# A minibinder against an LprI-like domain

The starting design was a 79-residue minibinder that rested on a largely helical surface of its target, a lysozyme inhibitor LprI-like N-terminal domain-containing protein from Pseudomonadota.

Target sequence: MKPLYLLLAIPALLLSTGSQAQMFNQEYEKCNQNTTVSIVDCVNKQAKKWDTRLNKSYKALMERSDAAQQAPLKSAQRQWIQYRDANCQFYALGDGSISQINAAECLRAMTQERTCEIEAANRYEGGPQAGCK

Starting design: MSEELAEELMEEVEELIERLKELKESGVDIYSKEYSALYFTLVTMSYPGGHPFRLDLTDEQVEKINERIEEGLEEIKKI

Here is the predicted structure of the unmutated complex.
Amino acid sequence: MKPLYLLLAIPALLLSTGSQAQMFNQEYEKCNQNTTVSIVDCVNKQAKKWDTRLNKSYKALMERSDAAQQAPLKSAQRQWIQYRDANCQFYALGDGSISQINAAECLRAMTQERTCEIEAANRYEGGPQAGCK
Amino acid sequence: MSEELAEELMEEVEELIERLKELKESGVDIYSKEYSALYFTLVTMSYPGGHPFRLDLTDEQVEKINERIEEGLEEIKKI
Repeated sequence: MKPLYLLLAIPALLLSTGSQAQMFNQEYEKCNQNTTVSIVDCVNKQAKKWDTRLNKSYKALMERSDAAQQAPLKSAQRQWIQYRDANCQFYALGDGSISQINAAECLRAMTQERTCEIEAANRYEGGPQAGCK
Repeated sequence: MSEELAEELMEEVEELIERLKELKESGVDIYSKEYSALYFTLVTMSYPGGHPFRLDLTDEQVEKINERIEEGLEEIKKI
């Protein structure tokens, strides 16, 4: 039974990999178009959808939180926006036209990840999230 | 209280739009680091989480700022 136990564990590990919030995931691949401008526009539209969702879930979490939780939540969100902007500006300051793609995809991926985290908090699940759809 | 913050953020938006227009009209490469940094800053103010102080604005103030940014991006694209 021990050898069979090890084999059963391996399939479970293979099924648990991957985060939907990764840069250049399947959502990005829907934006695989002919020009840098069109790729950036498409990726920015995806980021806008996540931003809308994030703002909705942030407001919901604020509304159900008391003052003791509201202050650190607002502080965390403000610091996260600053962190995201700095992190993604690093990509924007890269060389060549690929830098604008990388920056846009950084915004999309990071905004997705934060959205999933806030939505999990609204479900009383806290902690880092692998992703959401 | 939030009216003053919204006016300050709108002024920042107008300055970014004007600066990007000036760069593009002068022939600066839209993929240069200077252009890309300002373009990134303007885009981040519009949708992906917004500017950090947008958390202090009303929905109506945010929508007004977003509408101006969208309009500005279209104006820049036409240059």

The binder's second helix set Phe40 against a mostly nonpolar target patch around Ala92, Ala103 and Leu107. The following loop ran past the target's Asp51, Lys74 and Arg78, and the third helix added salt bridges. All structures and binding effects here were computed, so they are plausible estimates rather than measurements. Each mutant was made from and compared with the best design so far, called the reference.

## Asp56 to Tyr, Glu70 to Trp

Binder Asp56, in the loop, formed salt bridges with target Lys74 and Arg78, as third-helix Glu70 did with target Lys48. With both made aromatic, the mutant ranked lower. Trp70 lay against target Asn44 and Lys48, but Tyr56 found no steady partner. The new packing probably did not repay the lost charge pairs.

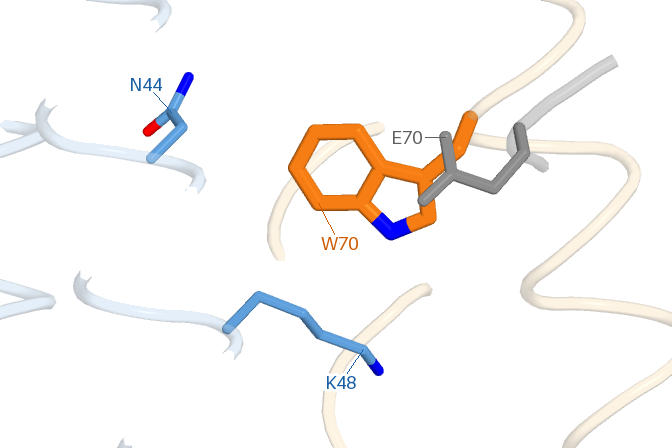
Glu70 to Trp, with the old side chain gray, the new one orange, and target Asn44 and Lys48 blue. Throughout, dashed lines are the polar contacts of just the one model drawn; the text follows the consensus of the predictions, so the two can differ.

## Tyr47 to Trp, Glu70 to Tyr

The binder's loop residue Tyr47 touched target Lys48 and Asp51, while Glu70 paired with the same lysine. Predicted affinity was essentially unchanged, and neither swap was kept. Trp47 reached target Ala47, Asp51, Arg84 and Leu107. Tyr70 hydrogen-bonded to the lysine, perhaps replacing part of the salt bridge's contribution.

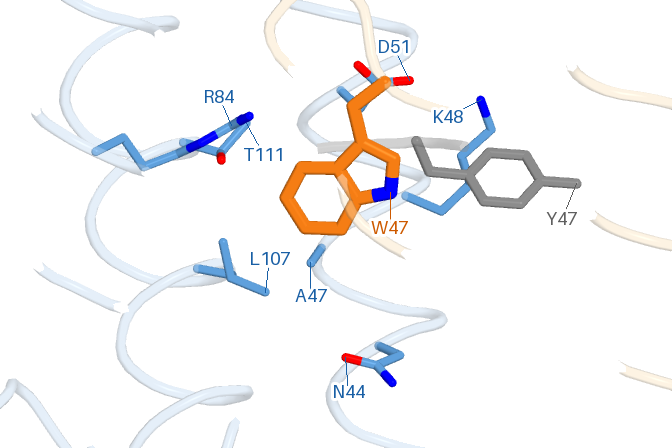
Tyr47 to Trp near target Ala47, Asp51, Arg84 and Leu107.

## Tyr47 to Phe, Leu55 to Phe

In the binder's loop, Tyr47 lay against target Lys48 and Asp51, and Leu55 against target Tyr58, Lys74, Gln77, Arg78 and Ile81. This mutant ranked higher and became the reference. Phe47 added contacts with target Ala47 and Leu107, while Phe55 retained target Tyr58, Gln77 and Arg78. A ring without a hydroxyl may have suited the nonpolar neighbours of position 47, though either swap could have supplied the gain.

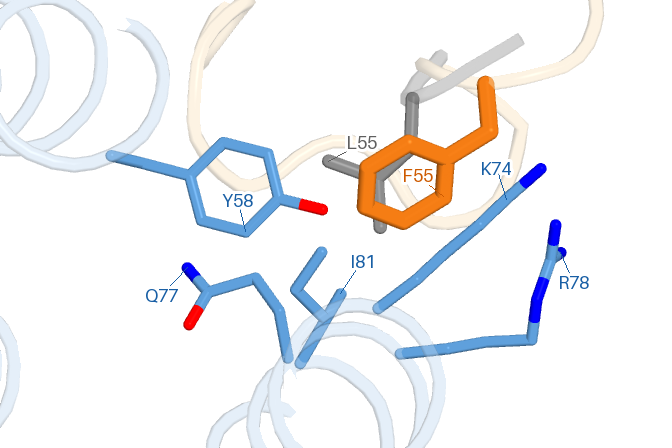
Leu55 to Phe near target Tyr58, Gln77 and Arg78.

## Phe40 to Tyr, Phe47 to Trp

Binder Phe40 touched target Asp85, Cys88, Gln89, Ala92 and Ala103, and shared target Leu107 with Phe47. The predicted effect was strongly negative. Tyr40 shifted to hydrogen-bond with the backbone of target Gln100, and Trp47 lost target Asp51 and Leu107. The larger side chains apparently seated less well.

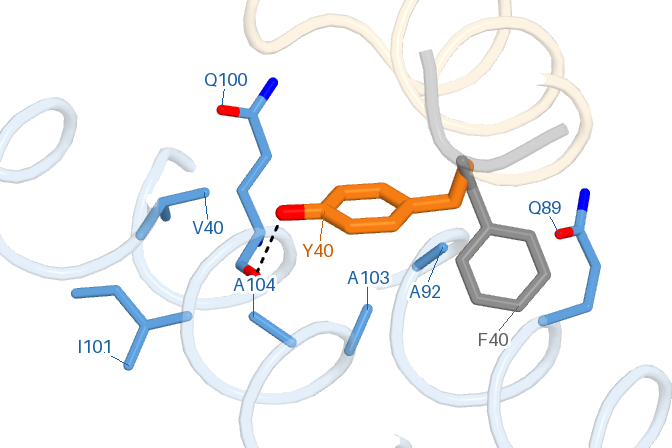
Phe40 to Tyr near target Ala92, Gln100 and Ala103.

## Phe47 to Lys, Lys77 to Leu

Binder Phe47 sat among target Ala47, Lys48, Asp51 and Leu107, and third-helix Lys77 paired with target Asp41. Predicted affinity was far lower. Lys47 only grazed the target, Leu77 made no steady contact, and binder Glu70 lost its salt bridge. Losing ring packing and charge pairs together was the likely cost.

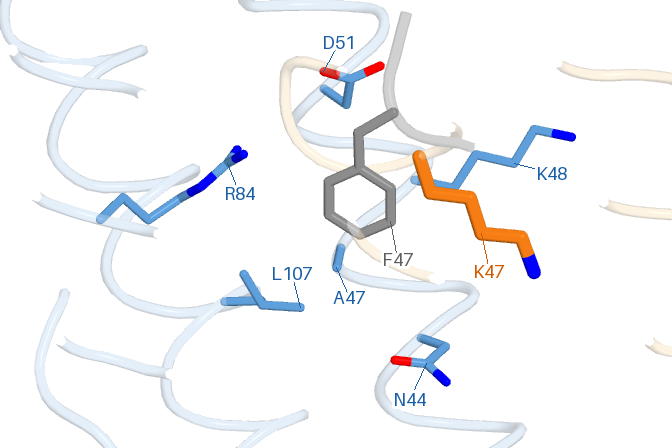
Phe47 to Lys near target Asn44, Lys48 and Asp51.

## Tyr39 to Arg, His51 to Glu

Binder Tyr39, in the second helix, skimmed target Val40, Asp41, Asn44 and Gln100, while loop residue His51 brushed target Ile81. Predicted affinity was higher, and both swaps entered the reference. Arg39 remained peripheral. Glu51 formed a salt bridge with target Arg78, hydrogen-bonded to target Tyr58 and lay along target Lys74 and Gln77. An acid plausibly suited this basic patch, although its effect was not isolated and binder Ala37 and Ser46 also gained hydrogen bonds.

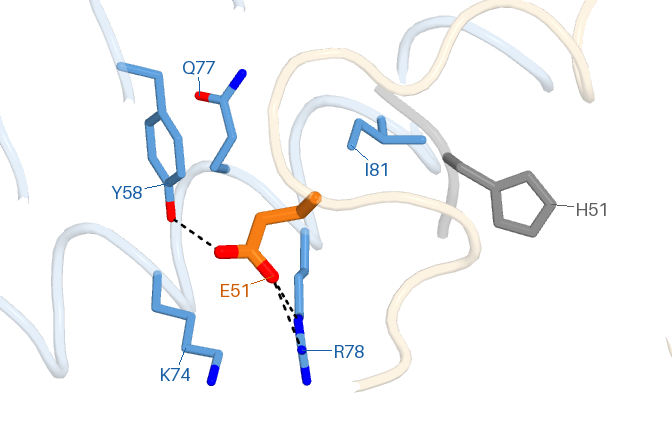
His51 to Glu near target Tyr58, Lys74 and Arg78, with the old binder laid onto the new pose.

## Phe40 to Val, Glu51 to Gln

Binder Phe40 now covered target Cys88, Gln89, Ala92, Ala103 and Leu107, and Glu51 held target Tyr58 and Arg78. The mutant ranked far lower. Val40 reached only target Ala92, and Gln51 merely brushed target Ile81. Valine was probably too short to span the patch, and a neutral amide could not keep the salt bridge.

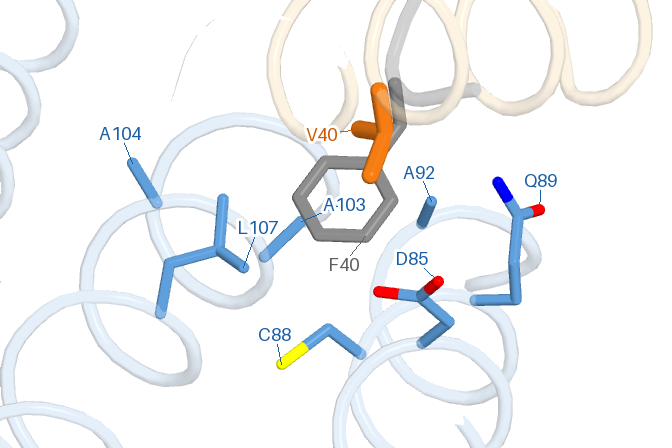
Phe40 to Val near target Cys88, Ala92 and Leu107.

## Arg39 to Gly, Lys77 to Arg

Binder Arg39 lightly touched target Val40, Asn44 and Gln100, while Lys77 paired with target Asp41. The predicted effect was negative. Neither new residue held a steady contact, and binder Glu51 lost target Tyr58. Glycine may have loosened the helix, and keeping the charge at position 77 did not preserve its salt bridge.

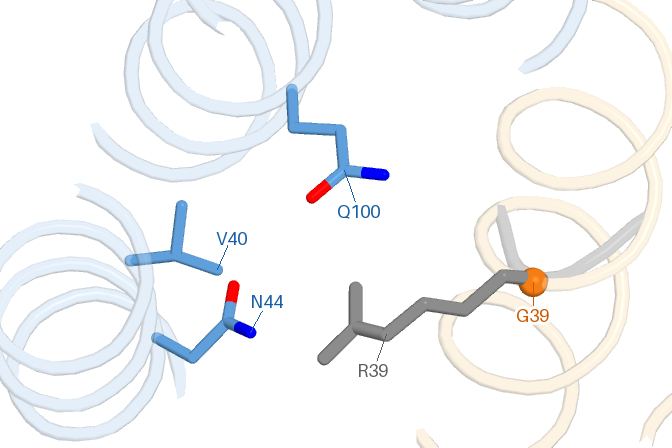
Arg39 to Gly near target Val40, Asn44 and Gln100.

## Ala37 to Met, Lys77 to Trp

Binder Ala37, in the second helix, touched target Leu93 and made a backbone hydrogen bond to target Gln89; Lys77 engaged target Asp41. These swaps lowered predicted affinity. Met37 kept only the leucine contact, and Trp77 grazed target Val37. Added bulk seemingly did not make up for the lost polar bonds.

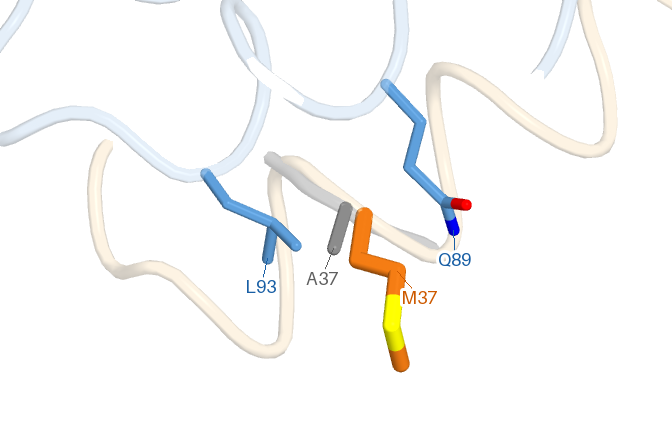
Ala37 to Met near target Gln89 and Leu93.

## Arg54 to Tyr, Asn66 to Gln

The binder's loop residue Arg54 lay against target Arg78 and Gln82, with a backbone hydrogen bond to the former; third-helix Asn66 had no steady partner. The ranking hardly moved, and the reference stayed. Tyr54 lost those contacts, Gln66 skimmed target Lys48 and Asp51, and binder Pro48 met that aspartate. Either Arg54 contributed little or the new contacts compensated.

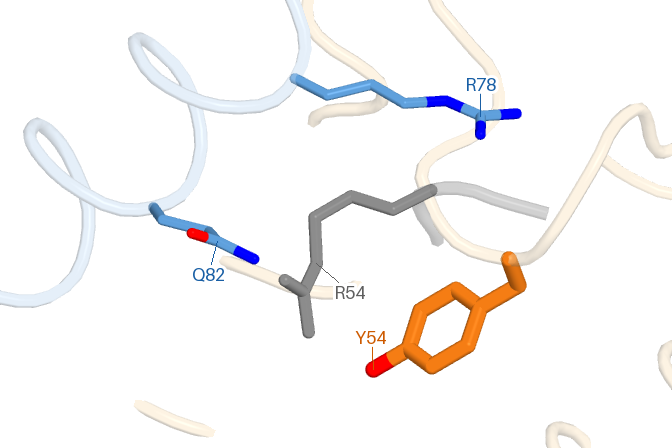
Arg54 to Tyr near target Arg78 and Gln82.

## Arg39 to Lys, Phe40 to Tyr

Binder Arg39 sat at the interface's edge, beside Phe40 on the nonpolar patch. Predicted affinity came out much lower. Lys39 hydrogen-bonded to target Gln100 and Tyr40 to the backbone of target Asp85, but the ring left target Leu107 and binder Ala37 lost its contacts. As in the earlier Tyr40 mutant, satisfying the hydroxyl may have disturbed the packing.

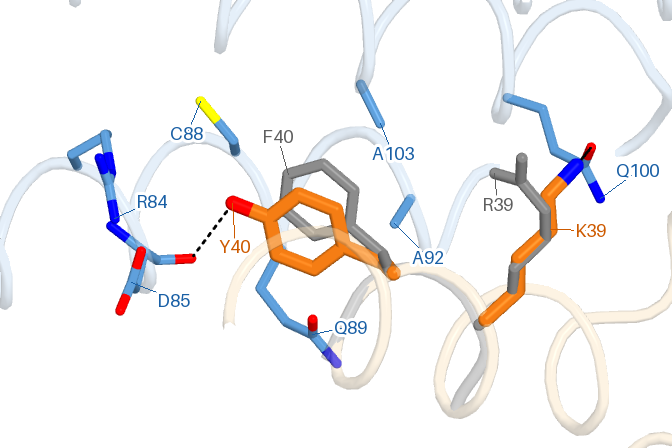
Phe40 to Tyr and Arg39 to Lys near target Asp85, Gln89 and Gln100.

## Tyr31 to Asn, Gly50 to Asn

In the binder's loops, Tyr31 rested on target Thr36, Ser97 and Gln100, and the Gly50 backbone hydrogen-bonded to target Asn55. This mutant ranked far below the reference. Asn31 hydrogen-bonded to the glutamine but lost the threonine, while Asn50 only brushed target Ile81. The ring's breadth, glycine's backbone freedom or both probably mattered.

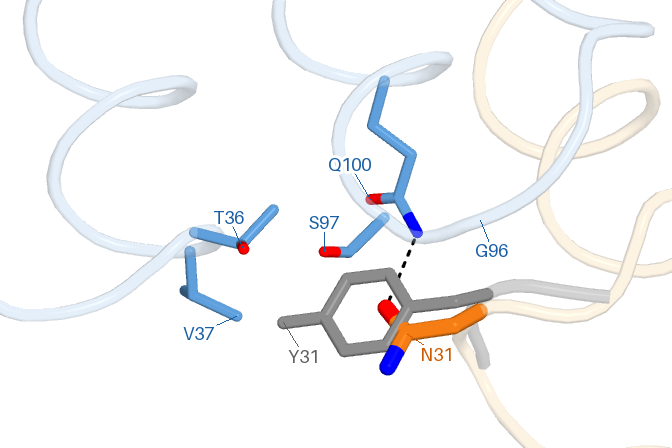
Tyr31 to Asn near target Thr36, Ser97 and Gln100.

## Lys33 to Trp, Ser46 to Ala

On the binder's second helix, Lys33 touched target Leu93 and paired with target Asp95, while Ser46 hydrogen-bonded to target Lys48 through both backbone and hydroxyl. The predicted effect was large and negative. Trp33 kept only the leucine contact and Ala46 only the backbone bond, suggesting that one or both polar groups were important.

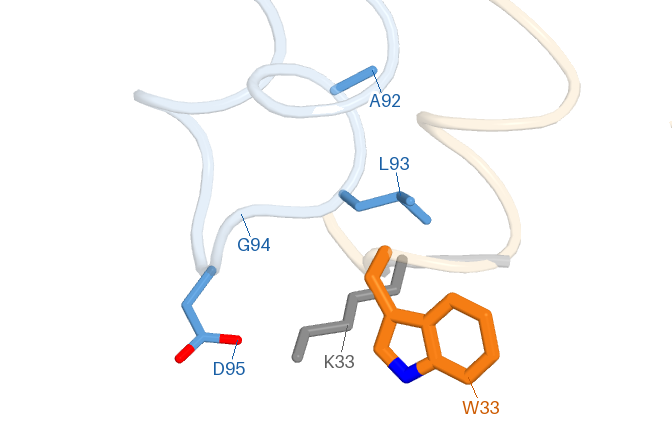
Lys33 to Trp near target Leu93 and Asp95.

## Ala37 to Ser, Phe47 to Tyr

Binder Ala37 met target Gln89 and Leu93, and Phe47 lay among target Ala47, Lys48, Asp51 and Leu107. With a hydroxyl added to each, predicted affinity was lower. Tyr47 kept its contacts and hydrogen-bonded to the backbone of target Asn44, while Ser37 lost the bond to the glutamine. That loss, or the cost of taking a hydroxyl out of water, may have outweighed the new bond.

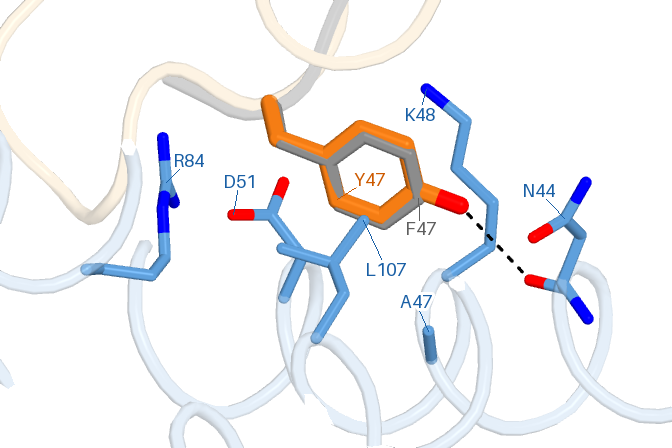
Phe47 to Tyr near target Asn44, Ala47 and Leu107.

## Phe47 to Gln, Asp56 to Ile

Binder Phe47 reached across to target Leu107, and Asp56 paired with target Lys74 and Arg78. The mutant ranked lower. Gln47 lost target Lys48 and Leu107, and Ile56 had no steady partner. A new salt bridge from binder Arg39 to target Asp41 apparently could not offset the missing ring and acid.

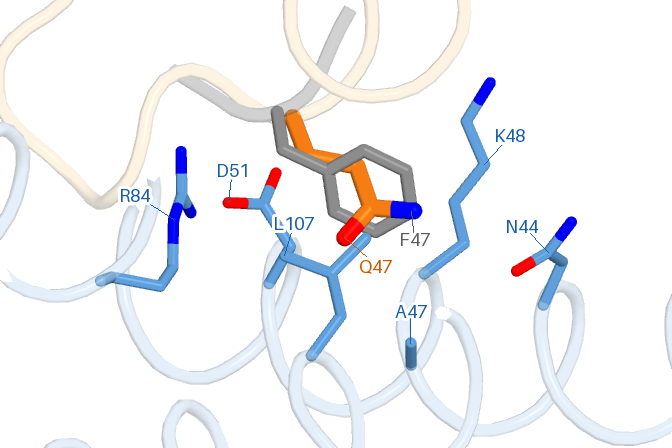
Phe47 to Gln near target Lys48, Asp51 and Leu107.

## Ser46 to Ile, Glu70 to Lys

Binder Ser46 and Glu70 both engaged target Lys48. Predicted affinity fell steeply. Ile46 touched that lysine without hydrogen-bonding to it, and Lys70 made no steady contact. The target's charge had lost its polar partners and may also have repelled the new lysine.

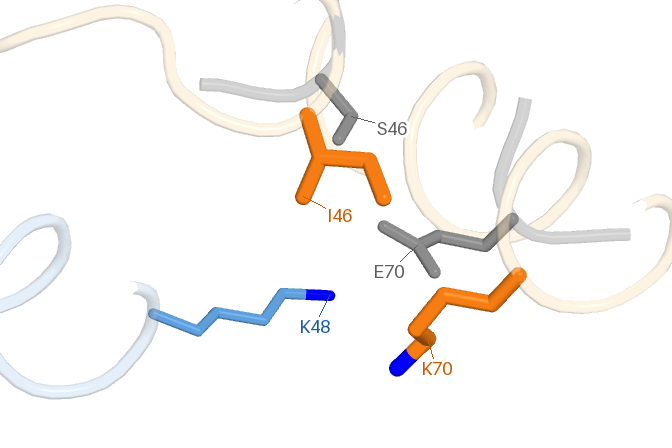
Ser46 to Ile and Glu70 to Lys with target Lys48.

## Ala37 to Gln, Phe47 to Tyr

Binder Ala37 sat against target Gln89 and Leu93, and Phe47 beside target Lys48 and Leu107. The pair of swaps ranked far lower. Gln37 lost the bond to target Gln89, and Tyr47 again bonded to the backbone of target Asn44. Despite gains elsewhere, binder Ser46 lost its hydrogen bonds to target Lys48, which may explain the larger drop than with Ser37.

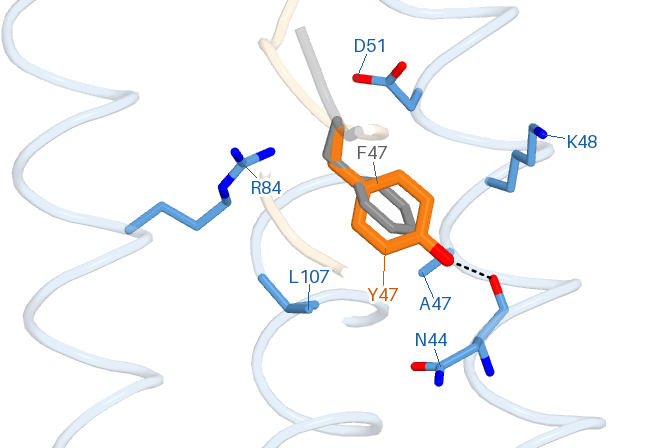
Phe47 to Tyr near target Asn44, Lys48 and Arg84.

## Glu51 to Pro, Arg54 to Tyr

Binder Glu51 and Arg54 both contacted target Arg78, and the glutamate also bonded to target Tyr58. The predicted effect was negative. Neither replacement held the target steadily. Because Tyr54 had been tolerated in an earlier pairing, the likelier cause was proline, which removed the acid and constrained the loop.

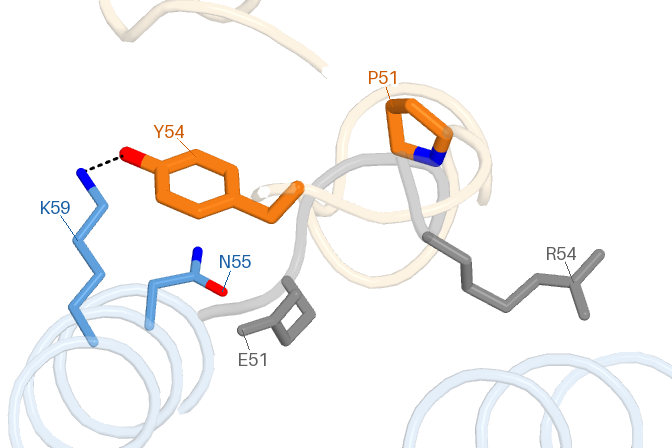
Glu51 to Pro and Arg54 to Tyr with target Asn55 and Lys59, the old binder laid onto the new pose.

## Phe47 to Tyr, Asp56 to Arg

Binder Phe47 occupied its site by target Ala47 and Leu107, while Asp56 bridged target Lys74 and Arg78. Predicted affinity was lower. Tyr47 kept its contacts and bonded to the backbone of target Asn44, but Arg56 found no steady partner, and binder Ala37 lost its hydrogen bond. Reversing the charge beside a basic patch probably contributed.

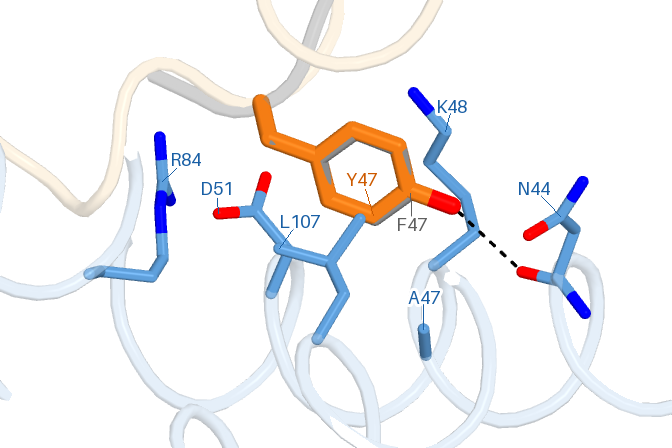
Phe47 to Tyr near target Asn44, Asp51 and Leu107.

## The resulting design

The best design combined Tyr47 to Phe and Leu55 to Phe with Tyr39 to Arg and His51 to Glu. It ranked far higher than the start, and its interface was predicted with confidence.

Final design: MSEELAEELMEEVEELIERLKELKESGVDIYSKEYSALRFTLVTMSFPGGEPFRFDLTDEQVEKINERIEEGLEEIKKI

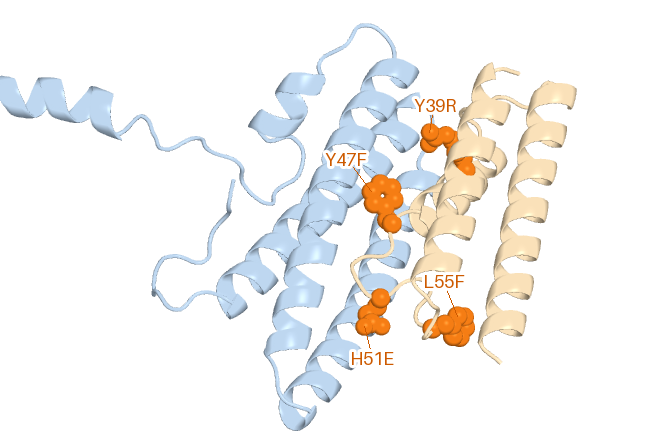
The final complex, with the target pale blue, the binder pale orange and side chains that differ from the start as orange spheres.

## What this target wants from a binder

The predictions favored phenylalanine at binder positions 40 and 47, both reaching target Leu107. Once those rings were in place, every mutant that made either one smaller, larger or more polar ranked lower, even when it gained a hydrogen bond.

Around the rings, the predictions favored complementary charges: binder Glu51 and Asp56 for target Lys74 and Arg78, binder Lys33 for target Asp95, and binder Lys77 for target Asp41. Target Lys48 was well served by binder Ser46 and Glu70, though a hydrogen-bonding Tyr70 was tolerated in one pairing. The binder's broad Tyr31 and its small, backbone-bonded Ala37 and Gly50 were also favored, whereas its Arg39 and Phe55 were not among the main final contacts.

Because all swaps came in pairs, these preferences remain inferences. Overall, the predictions argued against removing the acids that faced the basic patch, placing positive charges beside target lysines, and trading well-placed polar groups for nonpolar bulk.